A tryptophan carried on a loop is the landmark of this site on a polyketide cyclase/dehydrase from Actinomycetes. Nearby lie aromatic strand residues, aliphatic helix residues and several carboxylates. The binder is a 125-residue nanobody, numbered sequentially along its chain rather than by an antibody convention. All structures and binding outcomes here are computed, and none has been tested by experiment.

Target sequence: MQTWDGDGLDTFLDSLAEDFRGWEGVRAWHSLCYDLTLSAEHRPGGHVQLTWGIQDRAPSEEWHFATITVHAAGEDMRNLAAEIHTLIAGVAK

Starting nanobody: QVQLVESGGGSVQAGGSLRLSCAASGNTGLFIQMGWFRQGPGKEREGVASIFSIGGSTYYTDSVKGRFTISQDNAKNTIYLQMNSLKPEDTAMYFCAGKVLVRDDYGDYYLRKYWGRGTQVTVSS

Predicted complex (target, then binder):
């Protein structure tokens, strides 16, 4: 299933790390307002390719941004999830 | 509370260089994207350059490509804008901006945008 269906970002990343053997197709997550989007594909050789999208609804083009990061399946994905969780926990609500 | 503070502005002759800095303070949250905007006299604010903190991908507006370089420190709390070969049309107030990944009390994520107060760059011919 290619939806975020109530899962948080850290939970989504954890699930990618747990499926270190891979999956077919694209798994996707998005923030509530779609200002941040994430797509994940498992590549041959044990790597996860993440496509990050940042959307800005302003008429200017300065915040429309997409980029790709590549992580080893399993450990690197788990480390990314832990890093995001730790960093977010430090932000005042 | 997050605050963005710019520094490094000033006056320089055409052809000169300046380096702007923008430091984040108040917390160590994840800045998913940081960047520079500018507003010249009588003009609308425009994007200049930005950097994505994961992986370090960059964007530049066409008018500054090859002359300006955005970079980020290892802690990802500070960005820089190296401005070379400055032209009078680069004269503007330069603003730092950043998007922080925030998780609310309901567990939902969103990006919160912060702006600095700006630093003036003046390029004389």
């Amino acid at each position: 299933m290619q939806t975020w269906d109530g899962d948080g970002l850290d939970t989504f990343l954890d699930s990618l790390a747990e499926d270190f053997r891979g999956w077919e197709g694209v798994r996707a997550w998005h923030s509530l307002c779609y200002d941040l989007t994430l797509s994940a594909e498992h590549r041959p050789g044990g790597h996860v390719q993440l496509t990050w999208g940042i959307q800005d609804r302003a008429p200017s083009e300065e915040w429309h941004f997409a980029t790709i990061t590549v992580h080893a399946a399993g450990e690197d994905m788990r480390n990314l999830a832990a890093e995001i969780h730790t960093l977010i926990a430090g932000v005042a609500k | 509370q997050v605050q963005l503070v710019e520094s490094g502005g000033g006056s320089v002759q055409a052809g000169g260089s300046l380096r702007l800095s923008c430091a984040a303070s108040g917390n160590t949250g994840l800045f998913i994207q940081m960047g520079w905007f500018r507003q010249g006299p009588g003009k609308e604010r425009e994007g200049v350059a930005s950097i994505f903190s994961i992986g370090g991908s960059t964007y530049y507006t066409d008018s500054v490509k090859g002359r300006f370089t955005i970079s980020q420190d290892n802690a990802k709390n500070t960005i820089y804008l190296q401005m070379n070969s400055l032209k009078p049309e680069d004269t503007a107030m330069y603003f730092c901006a950043g998007k922080v990944l925030v998780r609310d009390d309901y567990g939902d994520y969103y990006l919160r945008k912060y702006w600095g107060r700006g630093t003036q760059v003046t390029v004389s011919s």

At the outset, the binder's Gln33, Phe37, Ala97 and Lys99 surround that tryptophan, Trp63. CDR2 lies against the target's strands, while CDR3 reaches its Asp10, Asp35, Asp56 and Ile88. Each candidate is made from, and compared with, the best design so far, called the incumbent.

Scoring Tyr109→Leu/Tyr110→Arg/Lys113→Arg suggests much poorer predicted binding. In CDR3, Tyr109 rests against the target's Gly8, Leu9, Trp29 and Ile88, hydrogen-bonds to its Asp10 and pairs backbones with its Leu32. Leucine only grazes this region. Arg110 picks up target Cys33, and Arg113 keeps the salt bridge to target Asp56. The lost tyrosine contacts are the likeliest cause, though the mutations are not separated.

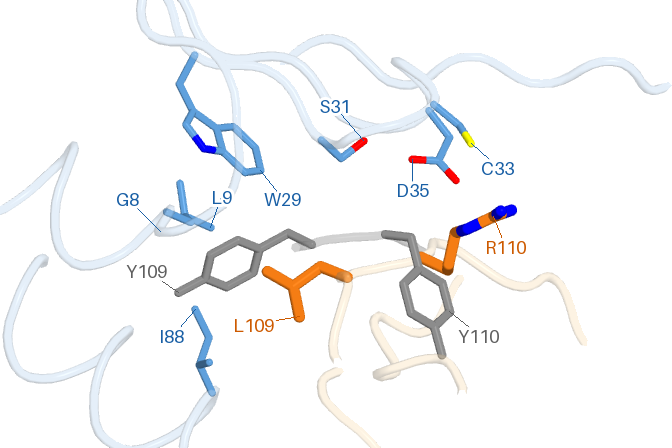
Tyr109→Leu/Tyr110→Arg near target Trp29, Cys33 and Ile88, with old side chains gray, new ones orange and target residues blue. Dashes in these pictures mark polar contacts in a single prediction; the text counts only contacts that most of the models share.

Consider Thr28→Asp/Tyr109→Arg. Predicted affinity falls sharply, and the binder cannot be placed reliably. Thr28 in CDR1 has no lasting contact to lose, so suspicion falls on exchanging the ring at 109 for a flexible cation among largely nonpolar neighbors.

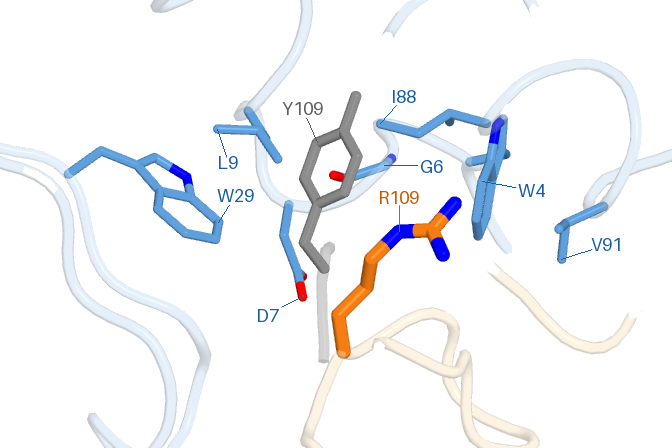
Tyr109→Arg with target Leu9, Trp29 and Ile88.

Once Ala97→Val/Tyr109→Ser is made, the modelled interaction weakens. Valine in CDR3 touches target Trp63, as alanine does. Serine gives up the tyrosine's contacts and hydrogen-bonds to target Trp4 and Asp7 in a shifted pose, where binder Tyr59 leaves target Phe65. The new bonds apparently do not repay the lost packing.

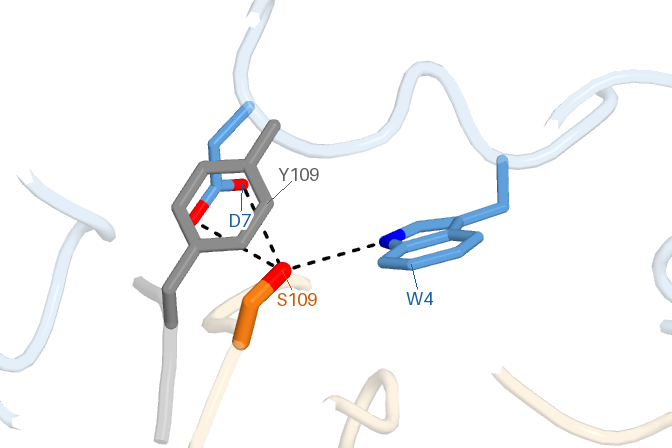
Tyr109→Ser with target Trp4 and Asp7, the old binder overlaid on the new pose.

With Phe52→Arg/Ala97→Met/Tyr109→Phe in place, the binder is predicted to bind far worse, and its position becomes uncertain. Phe52 in CDR2 covers the target's Trp52, Ile54, Phe65 and Thr67, a poor setting for a charge. Methionine adds bulk beside target Trp63, and phenylalanine lacks the tyrosine hydroxyl. Any of these could contribute.

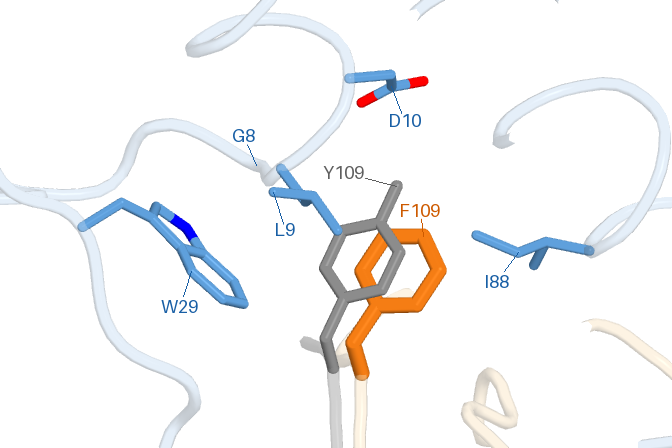
Tyr109→Phe, superposed on the earlier pose, with target Asp10, Trp29 and Ile88.

The Leu30→Ser/Ser57→Pro variant should, by prediction, bind more tightly than the incumbent. In CDR1, serine retains little of leucine's contact with target Leu87. In CDR2, proline replaces a hydrogen bond to target Thr67 with packing. Binder Ile54 gains the target's helical Glu83 and Ile84, and binder Leu101 pairs backbones with target Ala89, although binder Ile32 leaves target Trp52. A better overall seating may explain the gain, and both mutations are carried forward.

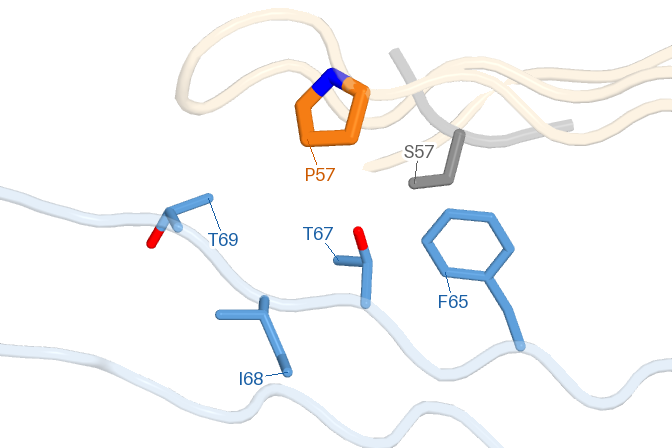
Ser57→Pro beside target Phe65, Thr67 and Thr69.

Against this new incumbent, Ile32→Gln likely loses heavily on computed binding, yielding no dependable pose. The CDR1 isoleucine only brushes target Leu36 and Leu87, so its contacts hardly explain so large an effect. An amide may be poorly accommodated between leucines, or the isoleucine may support the binder's own loop.

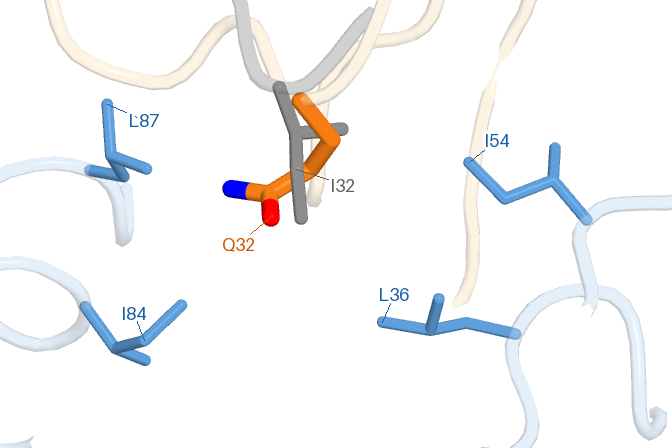
Ile32→Gln, superposed on the earlier pose, among target Leu36, Ile54 and Leu87.

Scoring Lys99→Arg/Arg112→Tyr points to far weaker predicted binding, with no settled arrangement of the chains. Lys99 in CDR3 lies along target Ile54 and Trp63 and forms a salt bridge with target Asp56. Arginine keeps the charge, but its broad tip may not fit. Arg112 scarcely reaches target Ala92, yet its replacement could also matter.

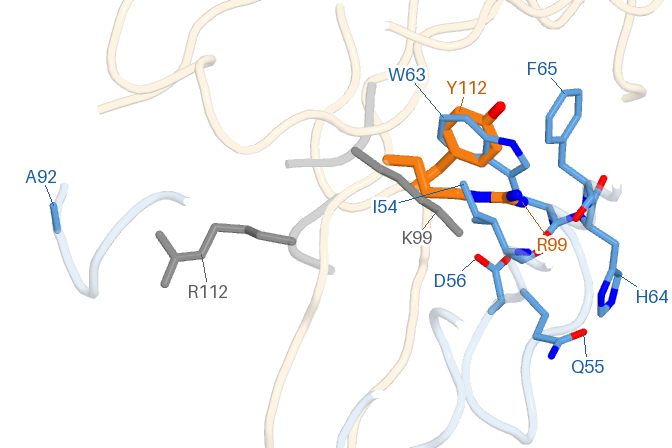
Lys99→Arg/Arg112→Tyr, superposed on the earlier pose, with target Asp56, Trp63 and Ala92.

Consider Tyr109→Arg/Leu111→Lys. Expected affinity drops steeply, and the model finds no convincing complex. Besides removing the tyrosine ring, this candidate replaces a CDR3 leucine that nestles against target Asp35, Leu36 and Ile54. The nearby aspartate might seem to invite lysine, but the leucine's hydrogen bond to it comes from the backbone, and the other neighbors are hydrophobic.

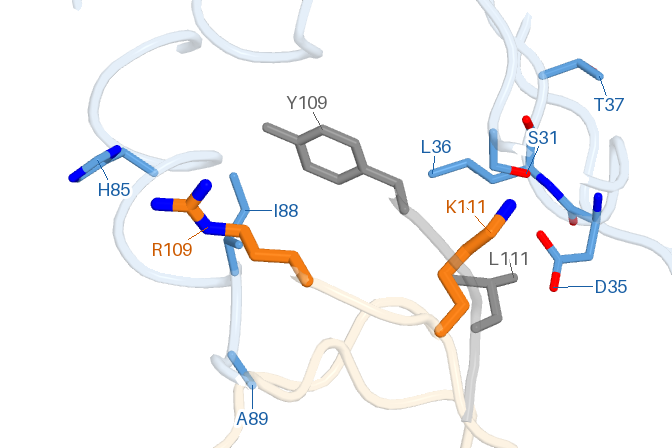
Tyr109→Arg/Leu111→Lys, superposed on the earlier pose, near target Asp35, Leu36 and Ile88.

Once Gln33→Asp/Ile54→Asp/Asp104→Val is made, the predicted interaction is severely undermined and the pose is undetermined. Gln33 in CDR1 contacts target Ile54, Trp63 and Phe65, while the binder's Ile54 meets target Trp52, Leu80, Glu83 and Ile84. Carboxylates would probably be costly to bury in either place, especially beside a glutamate. Asp104 in CDR3 merely skims target Val91.

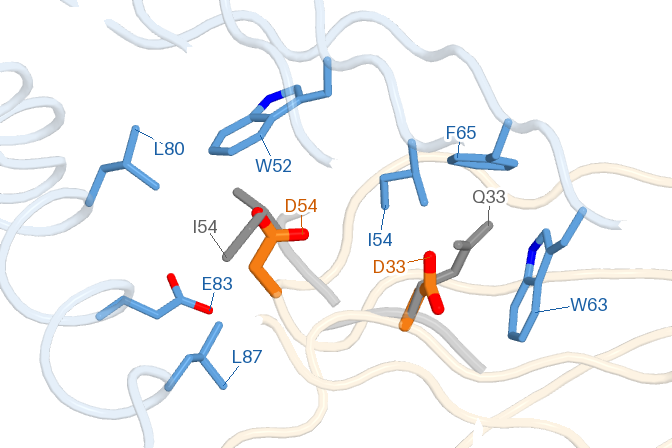
Gln33→Asp/Ile54→Asp, superposed on the earlier pose, with target Trp52, Trp63, Phe65 and Glu83.

With Arg103→Trp/Tyr110→Arg in place, the binder plausibly binds much worse in the model. Arg103 in CDR3 forms a salt bridge with target Asp10 and leans on target Ile88, whereas tryptophan makes only glancing contacts. Arg110, replacing a lightly engaged tyrosine, approaches the like charge of target Arg57. Binder Leu101 and Tyr109 also lose hydrogen bonds to the target backbone, suggesting that the whole loop loosens.

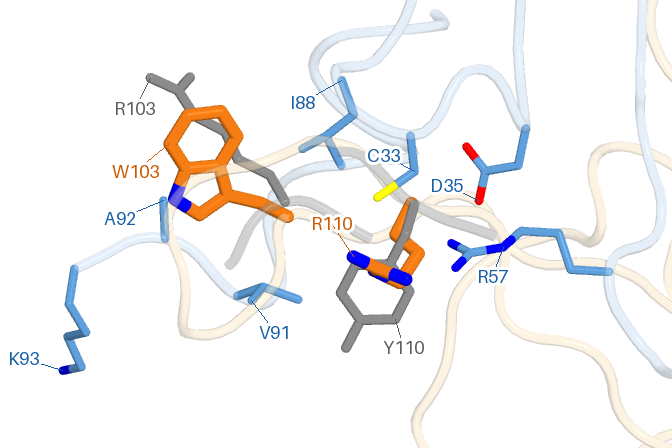
Arg103→Trp/Tyr110→Arg near target Arg57, Ile88 and Val91.

The Phe52→Ile/Leu111→Phe variant is expected to bind far less tightly, and its docking is unresolved. Both positions stay hydrophobic, but one loses a ring over the target's strands and the other gains a ring beside target Leu36 and Ile54. Shape evidently matters at one position or both.

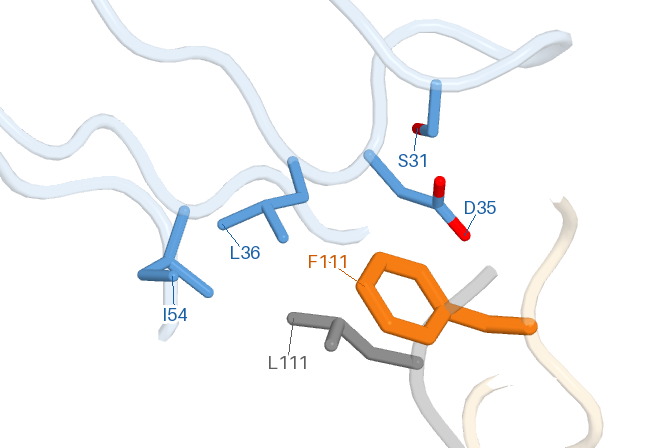
Leu111→Phe with target Asp35, Leu36 and Ile54.

Against the incumbent, Phe52→Tyr likely loses by a wide margin in predicted binding, with no trustworthy pose. The only addition is a hydroxyl. The patch formed by target Trp52, Ile54, Phe65 and Thr67 may offer it neither room nor a well-placed partner.

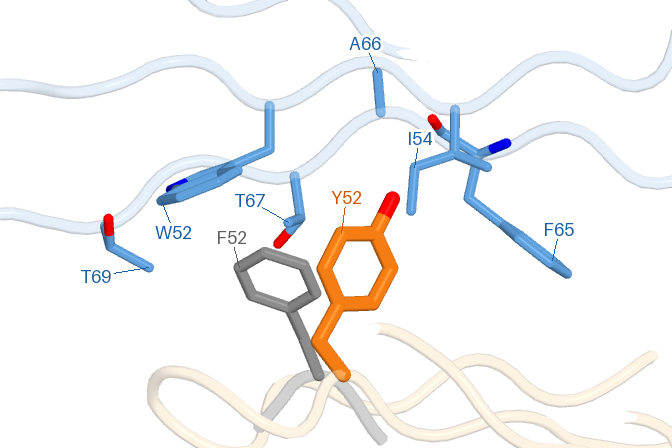
Phe52→Tyr against target Trp52, Ile54, Phe65 and Thr67.

Scoring Phe52→Ile/Ser53→Arg/Lys99→Gly suggests much poorer computed binding. Of the phenylalanine's partners, isoleucine keeps only target Trp52. Ser53 in CDR2 lies at the edge of target Glu83, but arginine finds no stable partner. Glycine forfeits the salt bridge to target Asp56 and most of the lysine's packing, and binder Arg103 loses target Asp10. The damage is probably shared.

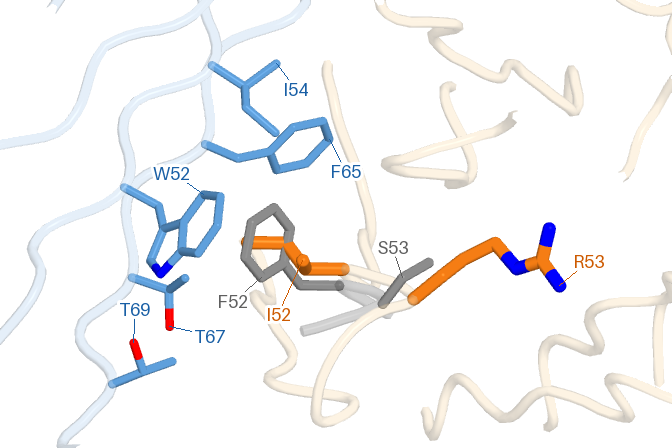
Phe52→Ile/Ser53→Arg beside target Trp52, Phe65 and Thr67.

Consider Pro57→Ile. Predicted affinity rises, and this candidate becomes the incumbent. Both residues rest on target Thr67, so the contacts alone do not explain the gain. A branched side chain may cover the threonine more fully, or CDR2 may benefit from shedding proline's backbone constraint.

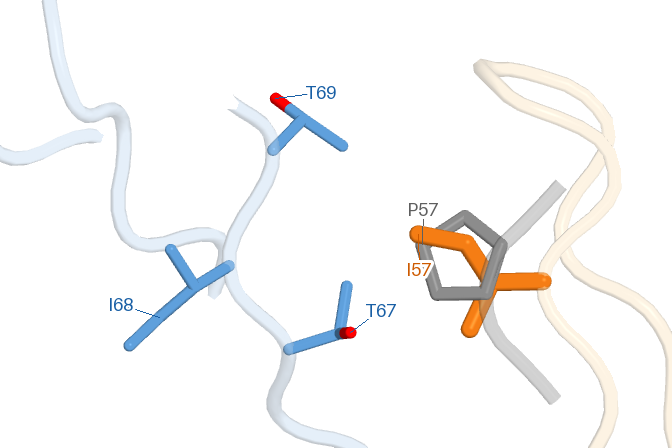
Pro57→Ile beside target Thr67, Ile68 and Thr69.

Once Ile54→Trp is made, the modelled interaction is greatly weakened. Tryptophan keeps the isoleucine's contacts with target Trp52, Leu80, Glu83 and Leu87, adds Ile84 and hydrogen-bonds to Glu83. These apparent gains do not account for the result. The indole may be too bulky for the space between strand and helix.

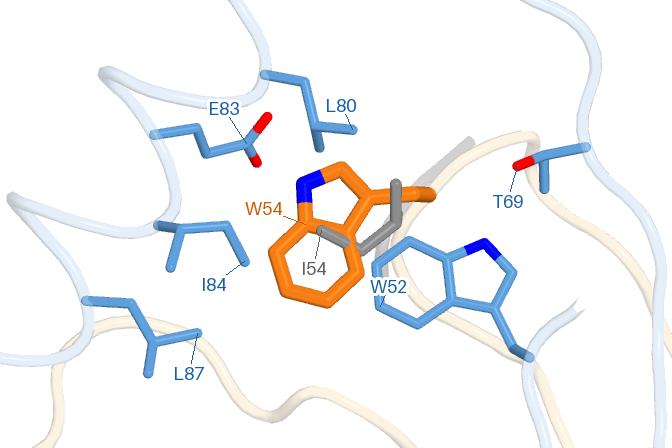
Ile54→Trp among target Trp52, Leu80, Glu83, Ile84 and Leu87.

With Gln33→Tyr in place, the binder is predicted to bind about as well as the incumbent, which is retained. Tyrosine keeps glutamine's contacts with target Trp63 and Phe65 and also reaches target Ile54. This position seems to have room for a ring without profiting from it.

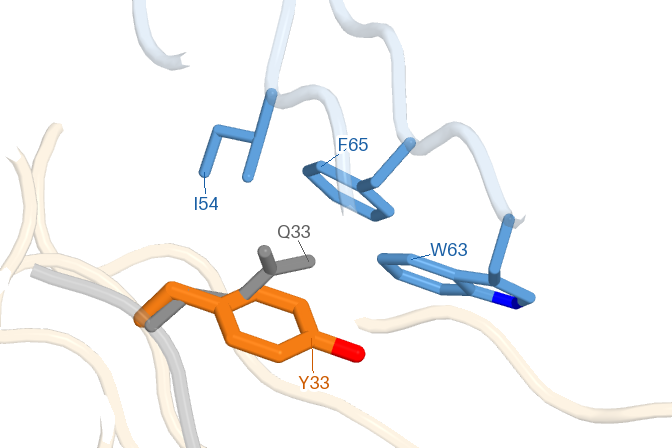
Gln33→Tyr with target Ile54, Trp63 and Phe65.

The Ser53→Asp/Ile54→Lys variant should bind far less tightly according to the model, which cannot settle on a pose. Aspartate brings a like charge toward target Glu83. Lysine could in principle pair with that glutamate, but would put its charge among target Trp52, Leu80 and Leu87, where isoleucine presumably fits better.

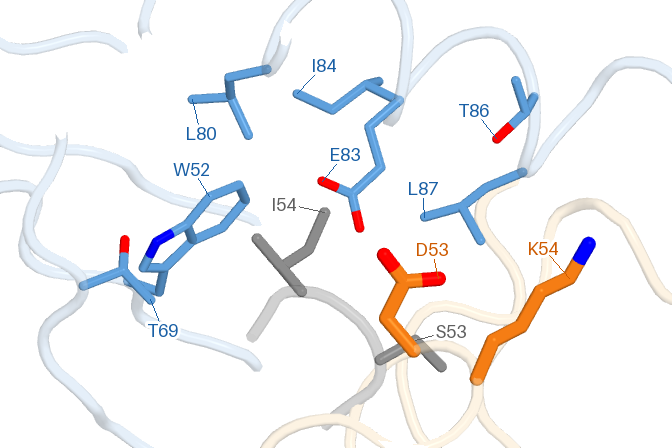
Ser53→Asp/Ile54→Lys, superposed on the earlier pose, near target Trp52, Glu83 and Leu87.

Against the incumbent, Ile32→Leu/Gln33→Leu/Tyr109→His likely wins on predicted binding. Binder Leu32 moves from target Leu87 to target Leu36 and Ile54, and Leu33 adds target Ile54 to the existing Trp63 and Phe65 contacts. In the incumbent, Tyr109 hydrogen-bonds to target Asp7 and Asp10 and touches Leu9 and Ile88. Histidine keeps Ile88, regains Gly8 and Trp29, and restores the backbone pairing with target Leu32. Binder Ser50 also gains a hydrogen bond to target Trp63. Better nonpolar packing and a smaller polar ring may both help, but no mutation can be credited alone. All are kept.

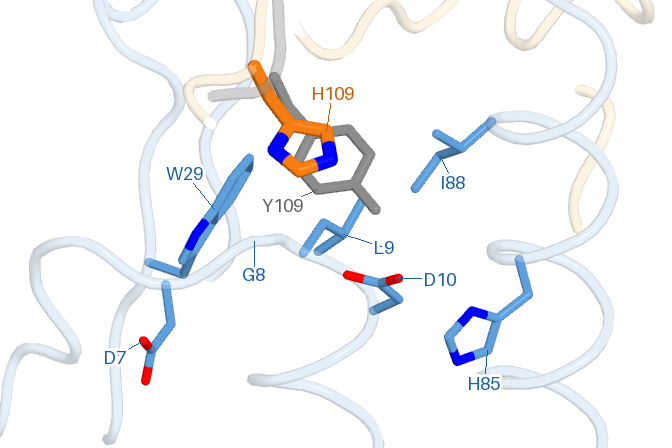
Tyr109→His with target Gly8, Asp10, Trp29 and Ile88.

This candidate is the best overall, with a confidently modelled interface and much better predicted binding than the start. It carries Leu30→Ser/Ile32→Leu/Gln33→Leu/Ser57→Ile/Tyr109→His.

Final nanobody: QVQLVESGGGSVQAGGSLRLSCAASGNTGSFLLMGWFRQGPGKEREGVASIFSIGGITYYTDSVKGRFTISQDNAKNTIYLQMNSLKPEDTAMYFCAGKVLVRDDYGDHYLRKYWGRGTQVTVSS

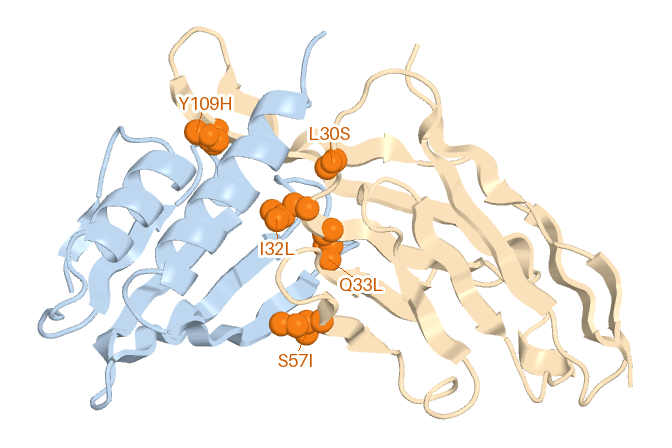
The whole final complex, target pale blue and binder pale orange, with side chains that differ from the start as orange spheres.

For this target, the predictions favor a closely fitted hydrophobic core. Binder position 52 does best with phenylalanine over the target's strands, 54 with isoleucine between strand and helix, and 57 with isoleucine on target Thr67. Leucines at binder positions 32, 33 and 111 converge on target Ile54, with Phe37 and Ala97 beside target Trp63. Position 109 appears to suit a ring with polar character, histidine or tyrosine, near target Trp29 and Ile88.

Around that core, the favored design meets the target's carboxylates with cations: Lys99 and Lys113 at Asp56, Arg103 at Asp10, and framework Arg45 and Lys76 at Glu62 and Glu83. The predictions argue against a hydroxyl at 52, an amide at 32 and tryptophan at 54. Less directly, since those mutations come in groups, they also disfavor charges in the core, arginine at 110, and replacing Lys99 or Arg103.